Client: The target is a hemerythrin-like domain-containing protein from Alphaproteobacteria. Its sequence is: MKAIDIIRDEHRALAAVLRAMEFTVAGVRAGRFAPDFRLFAMLVDYIVRVPEESHHPKEDEVLFPLVRAACPEVEPILDELEAQHQAGEAHIQELGMALIHWQAVGDPGFARFAAVVGRYLSFEWAHIELEESRLLPLLEARLAPAARAAVDAAFAANADPWRGRDGEFDALFSAIVAATPAPMGLGGPAGRG

My starting minibinder is: SRREEIEELREAFVKLIKKIDRKGIKLSEDAEKLIDEIKEELKSDSGNPKEIRRLFFKFNKEL

Modelled complex:
């Protein structure tokens, strides 16, 4: 299914950003990197915007309604995922505020930011895991051919409306990869200070 | 609450501006425009913490 491939590709991109965030926070904690607030702003901007503005709309507005109708056995998984989409808003707001606080107060703000990142990563990894290990395999195994075609047709019908926003986020992703220090990204050694 | 978030953002903004001034950091025209937008949103009775945070992220990307 082309729709499942799109969702998996978006999970891979988000997972890469989560790993870049984890790597960069760990580097700051260890003293390997000076804080790079431009990079952290890009990481947080991606995390705050991509789920709400790109990824979740494809799921909540197109994928989930169609597969709920066609495959009633996924309903408990979808209910949990939709609840997690709603709960994620508070995590994202907390993450954004923690970054702004850290930049404003300097070094004393890092511990709060790192703790908030840790909680967000645990939440988001569990969310991705539920989709990747439970939902998507069940859809691939149980969705009838007519329902598969309907989902792919709905994704195709929405491709043009999505293209502009997805293109912006692809550019942001590329900027993150370019700025993240090696080996996690393509950037040179992080600045000393 | 929305009021508490706005106050925390205002306090952070004041500290950031003082730091920029103390360090003599020169801001681009775009960065100065974002500073003005943050000020206006912080003054609004209907100010949106989510929008203020997004303006902060844009500002940081301009530095």
């Amino acid at each position: 299914m082309k729709a499942i491939d799109i969702i998996r590709d978006e999970h891979r991109a988000l997972a890469a950003v989560l790993r870049a965030m984890e790597f960069t926070v760990a580097g700051v904690r260890a003293g390997r990197f000076a804080p790079d607030f431009r990079l952290f702003a890009m990481l947080v901007d991606y995390i705050v915007r991509v789920p709400e503005e790109s990824h979740h709309p494809k799921e909540d507005e197109v994928l989930f309604p169609l597969v709920r109708a066609a495959c009633p056995e996924v309903e408990p998984i979808l209910d949990e995922l939709e609840a997690q989409h709603q709960a994620g808003e508070a995590h994202i707001q907390e993450l954004g505020m923690a970054l702004i606080h850290w930049q404003a107060v300097g070094d004393p703000g890092f511990a709060r930011f790192a703790a908030v990142v840790g909680r967000y990563l645990s939440f988001e990894w569990a969310h991705i895991e539920l989709e990747e290990s439970r939902l998507l395999p069940l859809l691939e195994a149980r969705l009838a051919p007519a329902a598969r075609a309907a989902v792919d047709a709905a994704f195709a019908a929405n491709a043009d409306p999505w293209r502009g926003r997805d293109g912006e986020f692809d550019a942001l992703f590329s900027a993150i990869v370019a700025a993240t220090p090696a080996p996690m990204g393509l950037g040179g050694p992080a600045g000393r200070g | 609450s929305r009021r508490e978030e706005i106050e925390e953002l205002r306090e952070a903004f004041v500290k950031l501006i003082k730091k920029i001034d103390r360090k003599g950091i020169k801001l681009s025209e775009d960065a100065e425009k974002l500073i003005d937008e943050i000020k206006e949103e912080l003054k609004s009775d209907s100010g949106n913490p989510k929008e203020i945070r997004r303006l902060f992220f844009k500002f940081n990307k301009e530095l």

Where does it sit?

Consultant: Its first and third helices lie against a mostly helical site that includes the target's Ala41, Asp45, Met97, Ile100 and Gln103. All structures and outcomes here are predictions, with no measured affinities behind them.

Client: What happens on changing phenylalanine 57 to isoleucine? That third-helix ring rests on the target's Val44, Gly96, Leu99 and Ile100.

Consultant: The mutant ranks better and becomes the best design so far. Ile57 lies against the target's Ala41, Val44 and Asp45, while binder Lys50 and Arg53 gain polar contacts. Perhaps the smaller side chain lets the helix settle more comfortably.

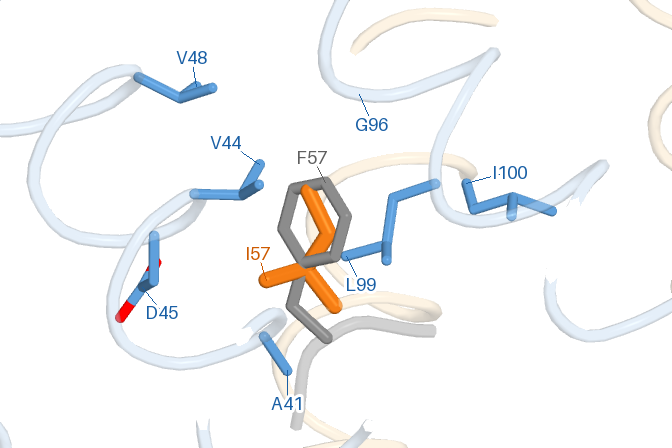
Phenylalanine 57 to isoleucine, with the old side chain gray, the new one orange, and target residues including Ala41, Val44 and Ile100 blue. Dashes in these pictures mark polar contacts in a single prediction; the text counts only contacts that most of the models share.

Client: And its neighbor, phenylalanine 56 to methionine? Phe56 touches target Ile100.

Consultant: The ranking hardly moves, so Phe56 stays. Methionine also touches Ile100, suggesting that either hydrophobic side chain serves.

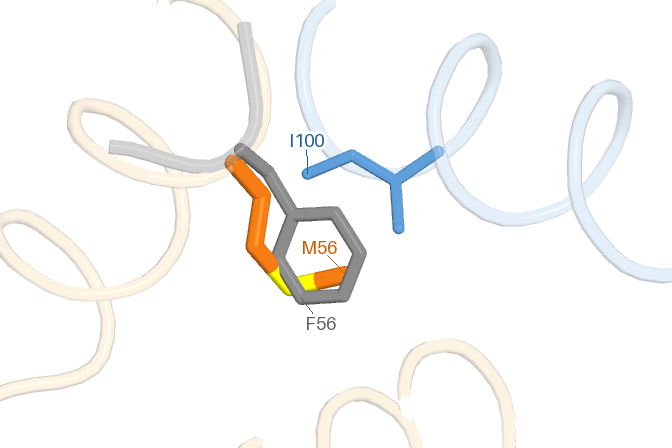
Phenylalanine 56 to methionine, beside target Ile100.

Client: What about asparagine 60 to glutamate with lysine 61 to isoleucine? Asn60 hydrogen-bonds to target Gln103. Lys61 forms a salt bridge with target Asp45 but lies near the target's positive Arg49.

Consultant: This mutant is more likely to bind, by the model, and both substitutions are kept. Glu60 rests against Gln103. Ile61 retains contact with the target's Ala41, Met42 and Asp45, plus a backbone hydrogen bond to Arg38. Relieving charge repulsion may outweigh the lost salt bridge, though neither substitution can be credited alone.

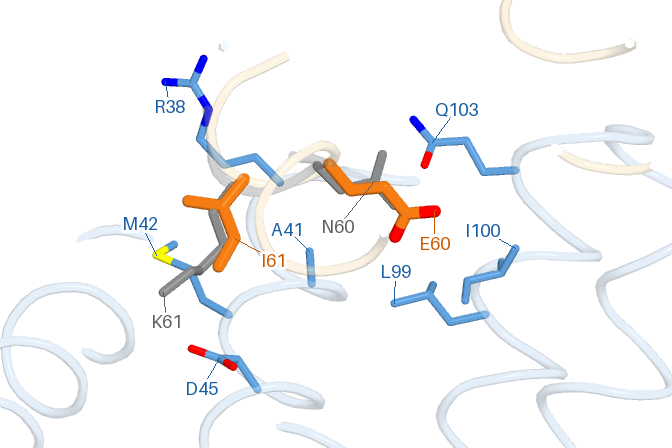
Asparagine 60 to glutamate and lysine 61 to isoleucine, with target Arg38, Ala41, Met42, Asp45 and Gln103.

Client: In the first helix, Glu8 touches target Met97 and pairs with target Arg112. How does glutamate 8 to asparagine fare?

Consultant: The modelled interaction gets weaker, so Glu8 remains. Asn8 only grazes Met97 and forms no salt bridge, probably because it is shorter and uncharged.

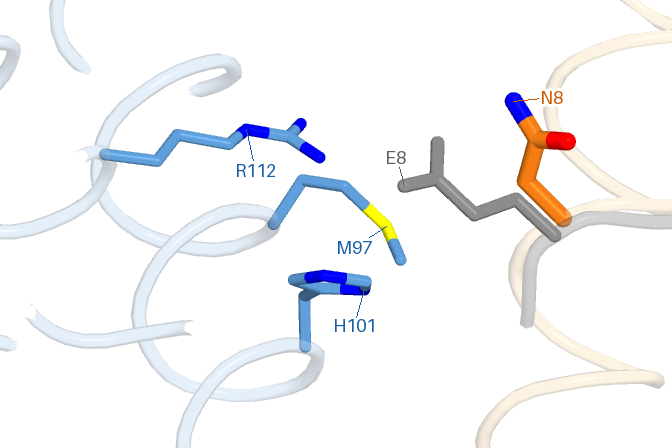
Glutamate 8 to asparagine, near target Met97 and Arg112.

Client: And arginine 54 to lysine? This third-helix arginine forms salt bridges with the target's Glu52 and Glu53.

Consultant: It ranks level with the best design so far, which keeps Arg54. Lysine preserves both bridges and adds contact with target Val48, so either positive residue seems adequate.

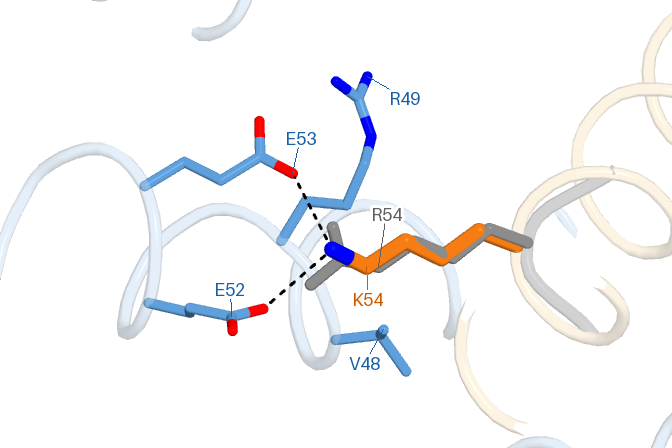
Arginine 54 to lysine, with target Val48, Glu52 and Glu53.

Client: Suppose we combine leucine 9 to arginine with leucine 63 to arginine? Leu9 lies on the target's Met97 and Ile100, while the terminal Leu63 just brushes its Arg38 and Gln103.

Consultant: That ranks far worse, and both are dropped. Arg9 keeps Met97 and hydrogen-bonds to the backbone of target Gln93, but loses Ile100. Arg63 hydrogen-bonds to Gln103. Binder Arg53 also leaves Met97 and Ile100. Putting charge on that hydrophobic patch is a plausible cause, although the two effects aren't separated.

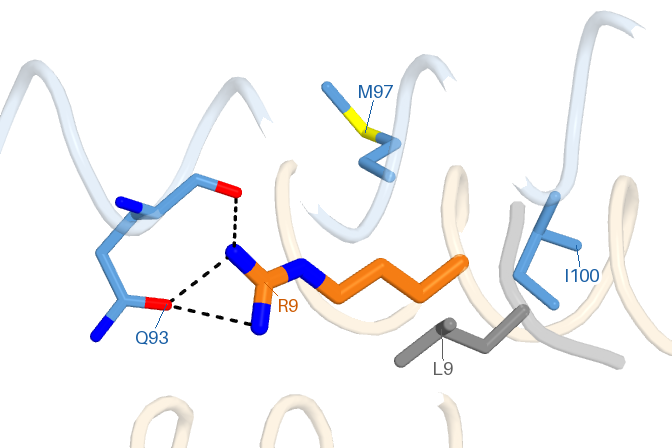
Leucine 9 to arginine, with target Gln93, Met97 and Ile100.

Client: What of lysine 58 to glutamine? Lys58, in the third helix, has no lasting target contact.

Consultant: The modelled interaction is essentially unchanged, and Lys58 stays. Gln58 gains a hydrogen bond to target Asp45, which may do little more than replace bonds to water.

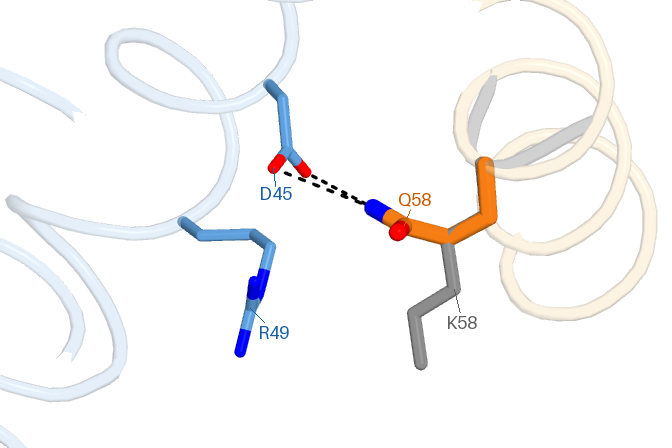
Lysine 58 to glutamine, near target Asp45 and Arg49.

Client: Now take glutamate 8 to glycine, arginine 53 to tryptophan and glutamate 60 to glycine together. On the target, Glu8 meets Met97 and Arg112, Arg53 meets Gln93, Met97 and Ile100, and Glu60 meets Gln103.

Consultant: The mutant is about as likely to bind, by the model, so none is adopted. The glycines lose those contacts, while Trp53 keeps arginine's partners and extends to the target's Val48, Ile92 and Gly96. Gains and losses may cancel.

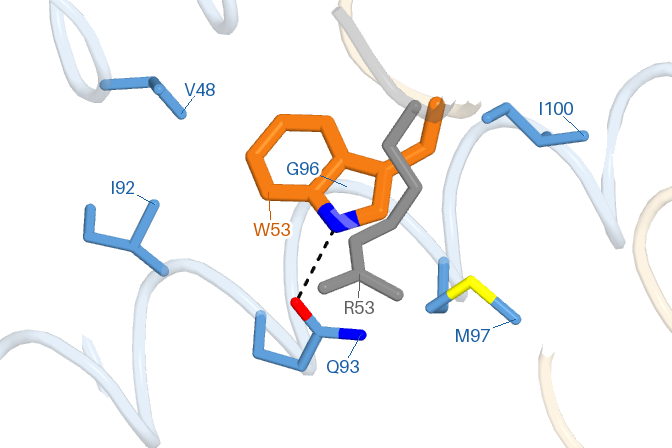
Arginine 53 to tryptophan, among target Val48, Ile92, Gln93, Met97 and Ile100.

Client: How about glutamate 5 to glutamine, alanine 12 to tryptophan and glutamate 60 to threonine? In the first helix, Glu5 has no settled partner and Ala12 scarcely reaches the target's Ile100 and Ala104. Glu60 still touches target Gln103.

Consultant: The modelled interaction gets stronger, and all three enter the best design so far. Gln5 meets the target's Gln93 and Met97, and Trp12 covers its Met97, Ile100, His101 and Ala104. Thr60 fits against target Phe37 and Ala41 and hydrogen-bonds to Gln103. The broader packing probably outweighs losses such as binder Glu8's salt bridge, but each substitution's share is unknown.

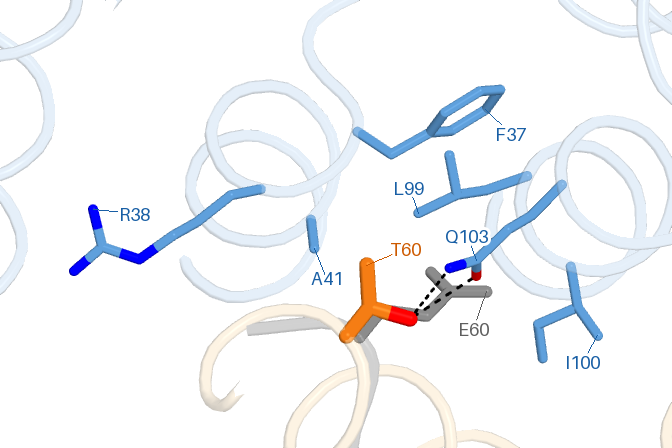
Glutamate 60 to threonine, with target Phe37, Ala41 and Gln103.

Client: And leucine 9 to valine with leucine 16 to asparagine? Leu9 spans the target's Met97 and Ile100, and Leu16, further along the helix, touches its Gln103.

Consultant: Binding becomes far less likely, by the model, so both leucines stay. Val9 reaches only Met97, while Asn16 touches target Gln103 and Ala104. Valine may be too short to cover Ile100, though the polar asparagine could also contribute.

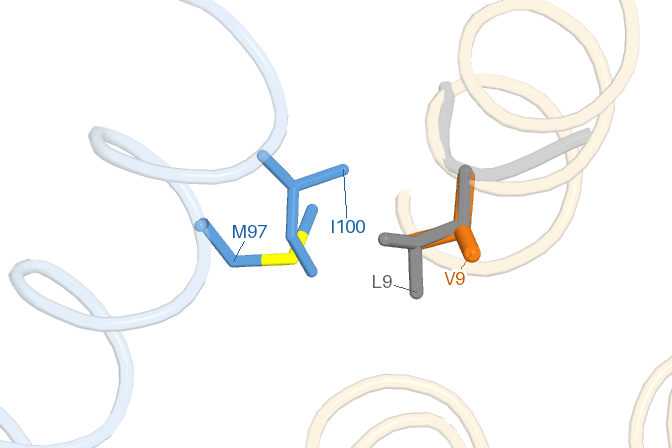
Leucine 9 to valine, beside target Met97 and Ile100.

Client: Does leucine 63 to methionine matter? Leu63 only skims target Gln103.

Consultant: The ranking holds steady, and leucine is retained. Methionine makes the same faint contact, so this end seems to contribute little.

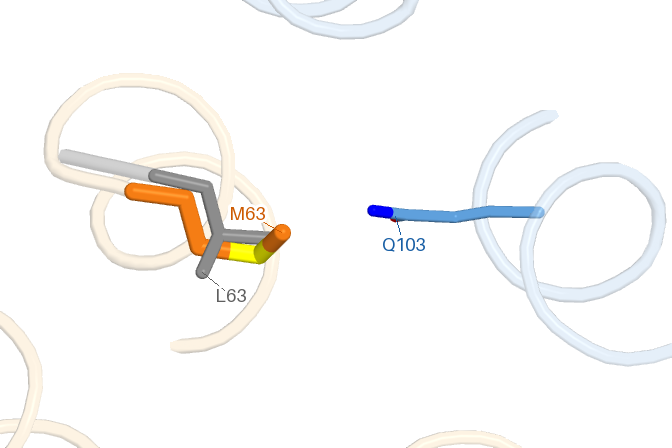
Leucine 63 to methionine, near target Gln103.

Client: What about tryptophan 12 to aspartate with glutamate 37 to glutamine? Trp12 covers the target's Met97, Ile100, His101 and Ala104. Glu37, in the binder's second helix, has no regular partner on the target.

Consultant: It ranks about the same, and neither is kept. Asp12 hydrogen-bonds to His101 and touches Ala104, Gln37 remains unengaged, and binder Glu8 regains its bridge to target Arg112. Those polar contacts may compensate for losing the ring.

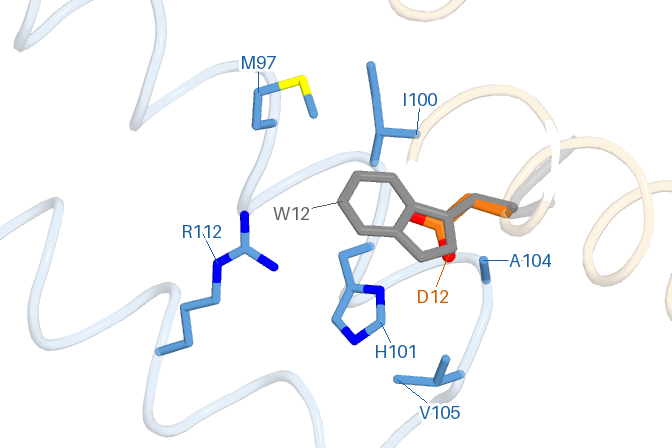
Tryptophan 12 to aspartate, with target Met97, Ile100, His101, Ala104 and Arg112.

Client: And leucine 16 to valine, where the leucine leans on target Gln103?

Consultant: There is no appreciable change in the modelled interaction, so Leu16 remains. Val16 touches target Gln103 and Ala104, suggesting that a smaller hydrophobic residue suffices here.

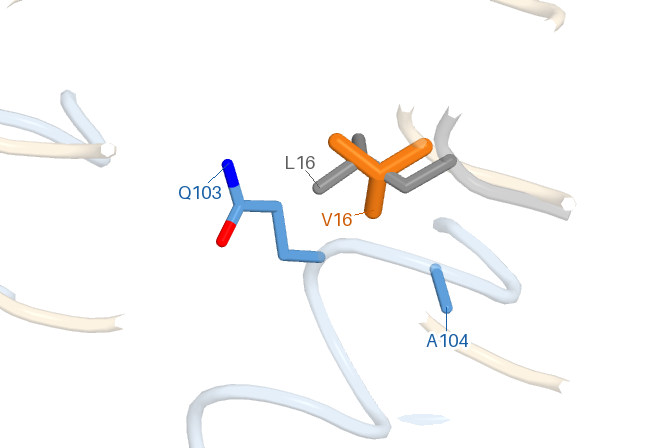
Leucine 16 to valine, beside target Gln103 and Ala104.

Client: How does leucine 9 to aspartate fare with isoleucine 61 to methionine? Leu9 sits on the target's Met97 and Ile100, and Ile61 on its Ala41, Met42 and Asp45.

Consultant: The modelled interaction gets far weaker, and the pair is discarded. Met61 preserves isoleucine's contacts, whereas Asp9 loses Ile100 and hardly reaches Met97. A short, charged side chain on that hydrophobic patch is the likelier culprit, though it isn't tested alone.

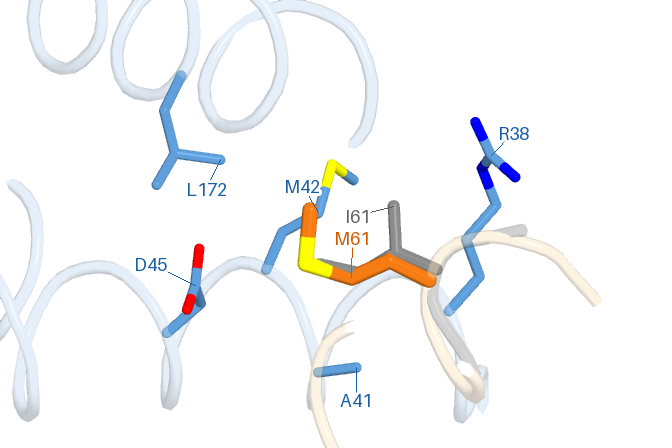
Isoleucine 61 to methionine, with target Arg38, Ala41, Met42 and Asp45.

Client: And arginine 53 to aspartate? Arg53 stretches along the target's Gln93, Gly96, Met97 and Ile100.

Consultant: That mutant ranks worse, so Arg53 stays. Asp53 hydrogen-bonds to Gln93 and touches Gly96, but loses Met97 and Ile100. Since the mutant containing Trp53 holds its rank, reach and packing may matter more than positive charge.

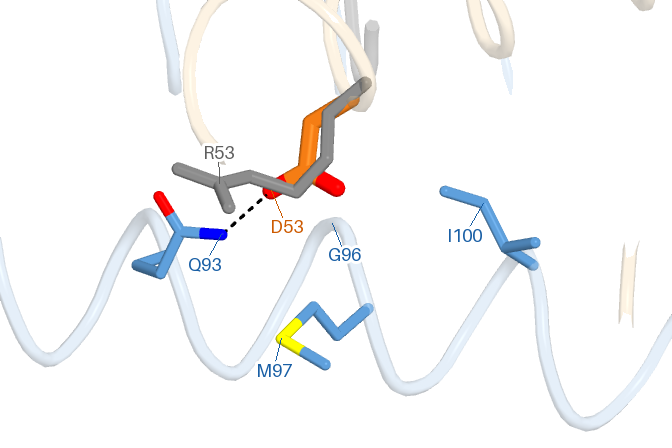
Arginine 53 to aspartate, with target Gln93, Gly96, Met97 and Ile100.

Client: Which design is best overall?

Consultant: The one combining glutamate 5 to glutamine, alanine 12 to tryptophan, phenylalanine 57 to isoleucine, asparagine 60 to threonine and lysine 61 to isoleucine. It ranks far better than the start, with a confidently predicted interface. Its sequence is: SRREQIEELREWFVKLIKKIDRKGIKLSEDAEKLIDEIKEELKSDSGNPKEIRRLFIKFTIEL

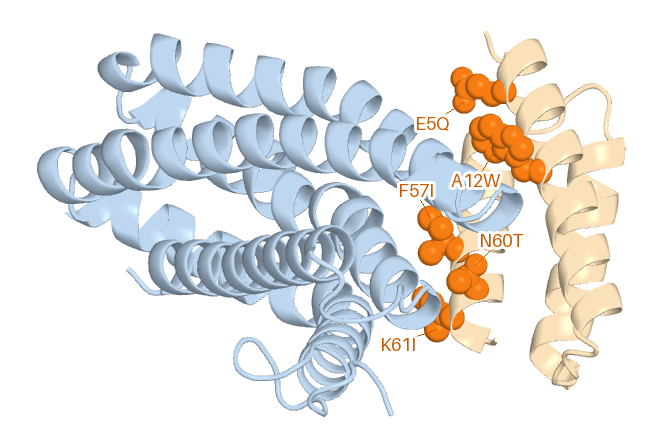
The final complex, with the target pale blue, the binder pale orange and the substituted side chains as orange spheres.

Client: So what does this target want from a binder?

Consultant: The predictions favor covering the target's Met97 and Ile100, using leucine at binder position 9, a long or bulky side chain at 53 and a hydrophobic one at 56. Binder Trp12 extends that cover, though a polar alternative appears tolerated. Around target Ala41, they favor isoleucine over phenylalanine at binder position 57, along with the combinations that bring in a nonpolar Ile61 and a small, hydrogen-bonding Thr60. Either arginine or lysine at binder position 54 suits the target's Glu52 and Glu53.

They disfavor aspartate at binder position 53 and asparagine at 8. Above all, they argue against replacing binder Leu9: every mutant that does so loses that residue's contact with target Ile100 and ranks far worse, although each carries a second substitution.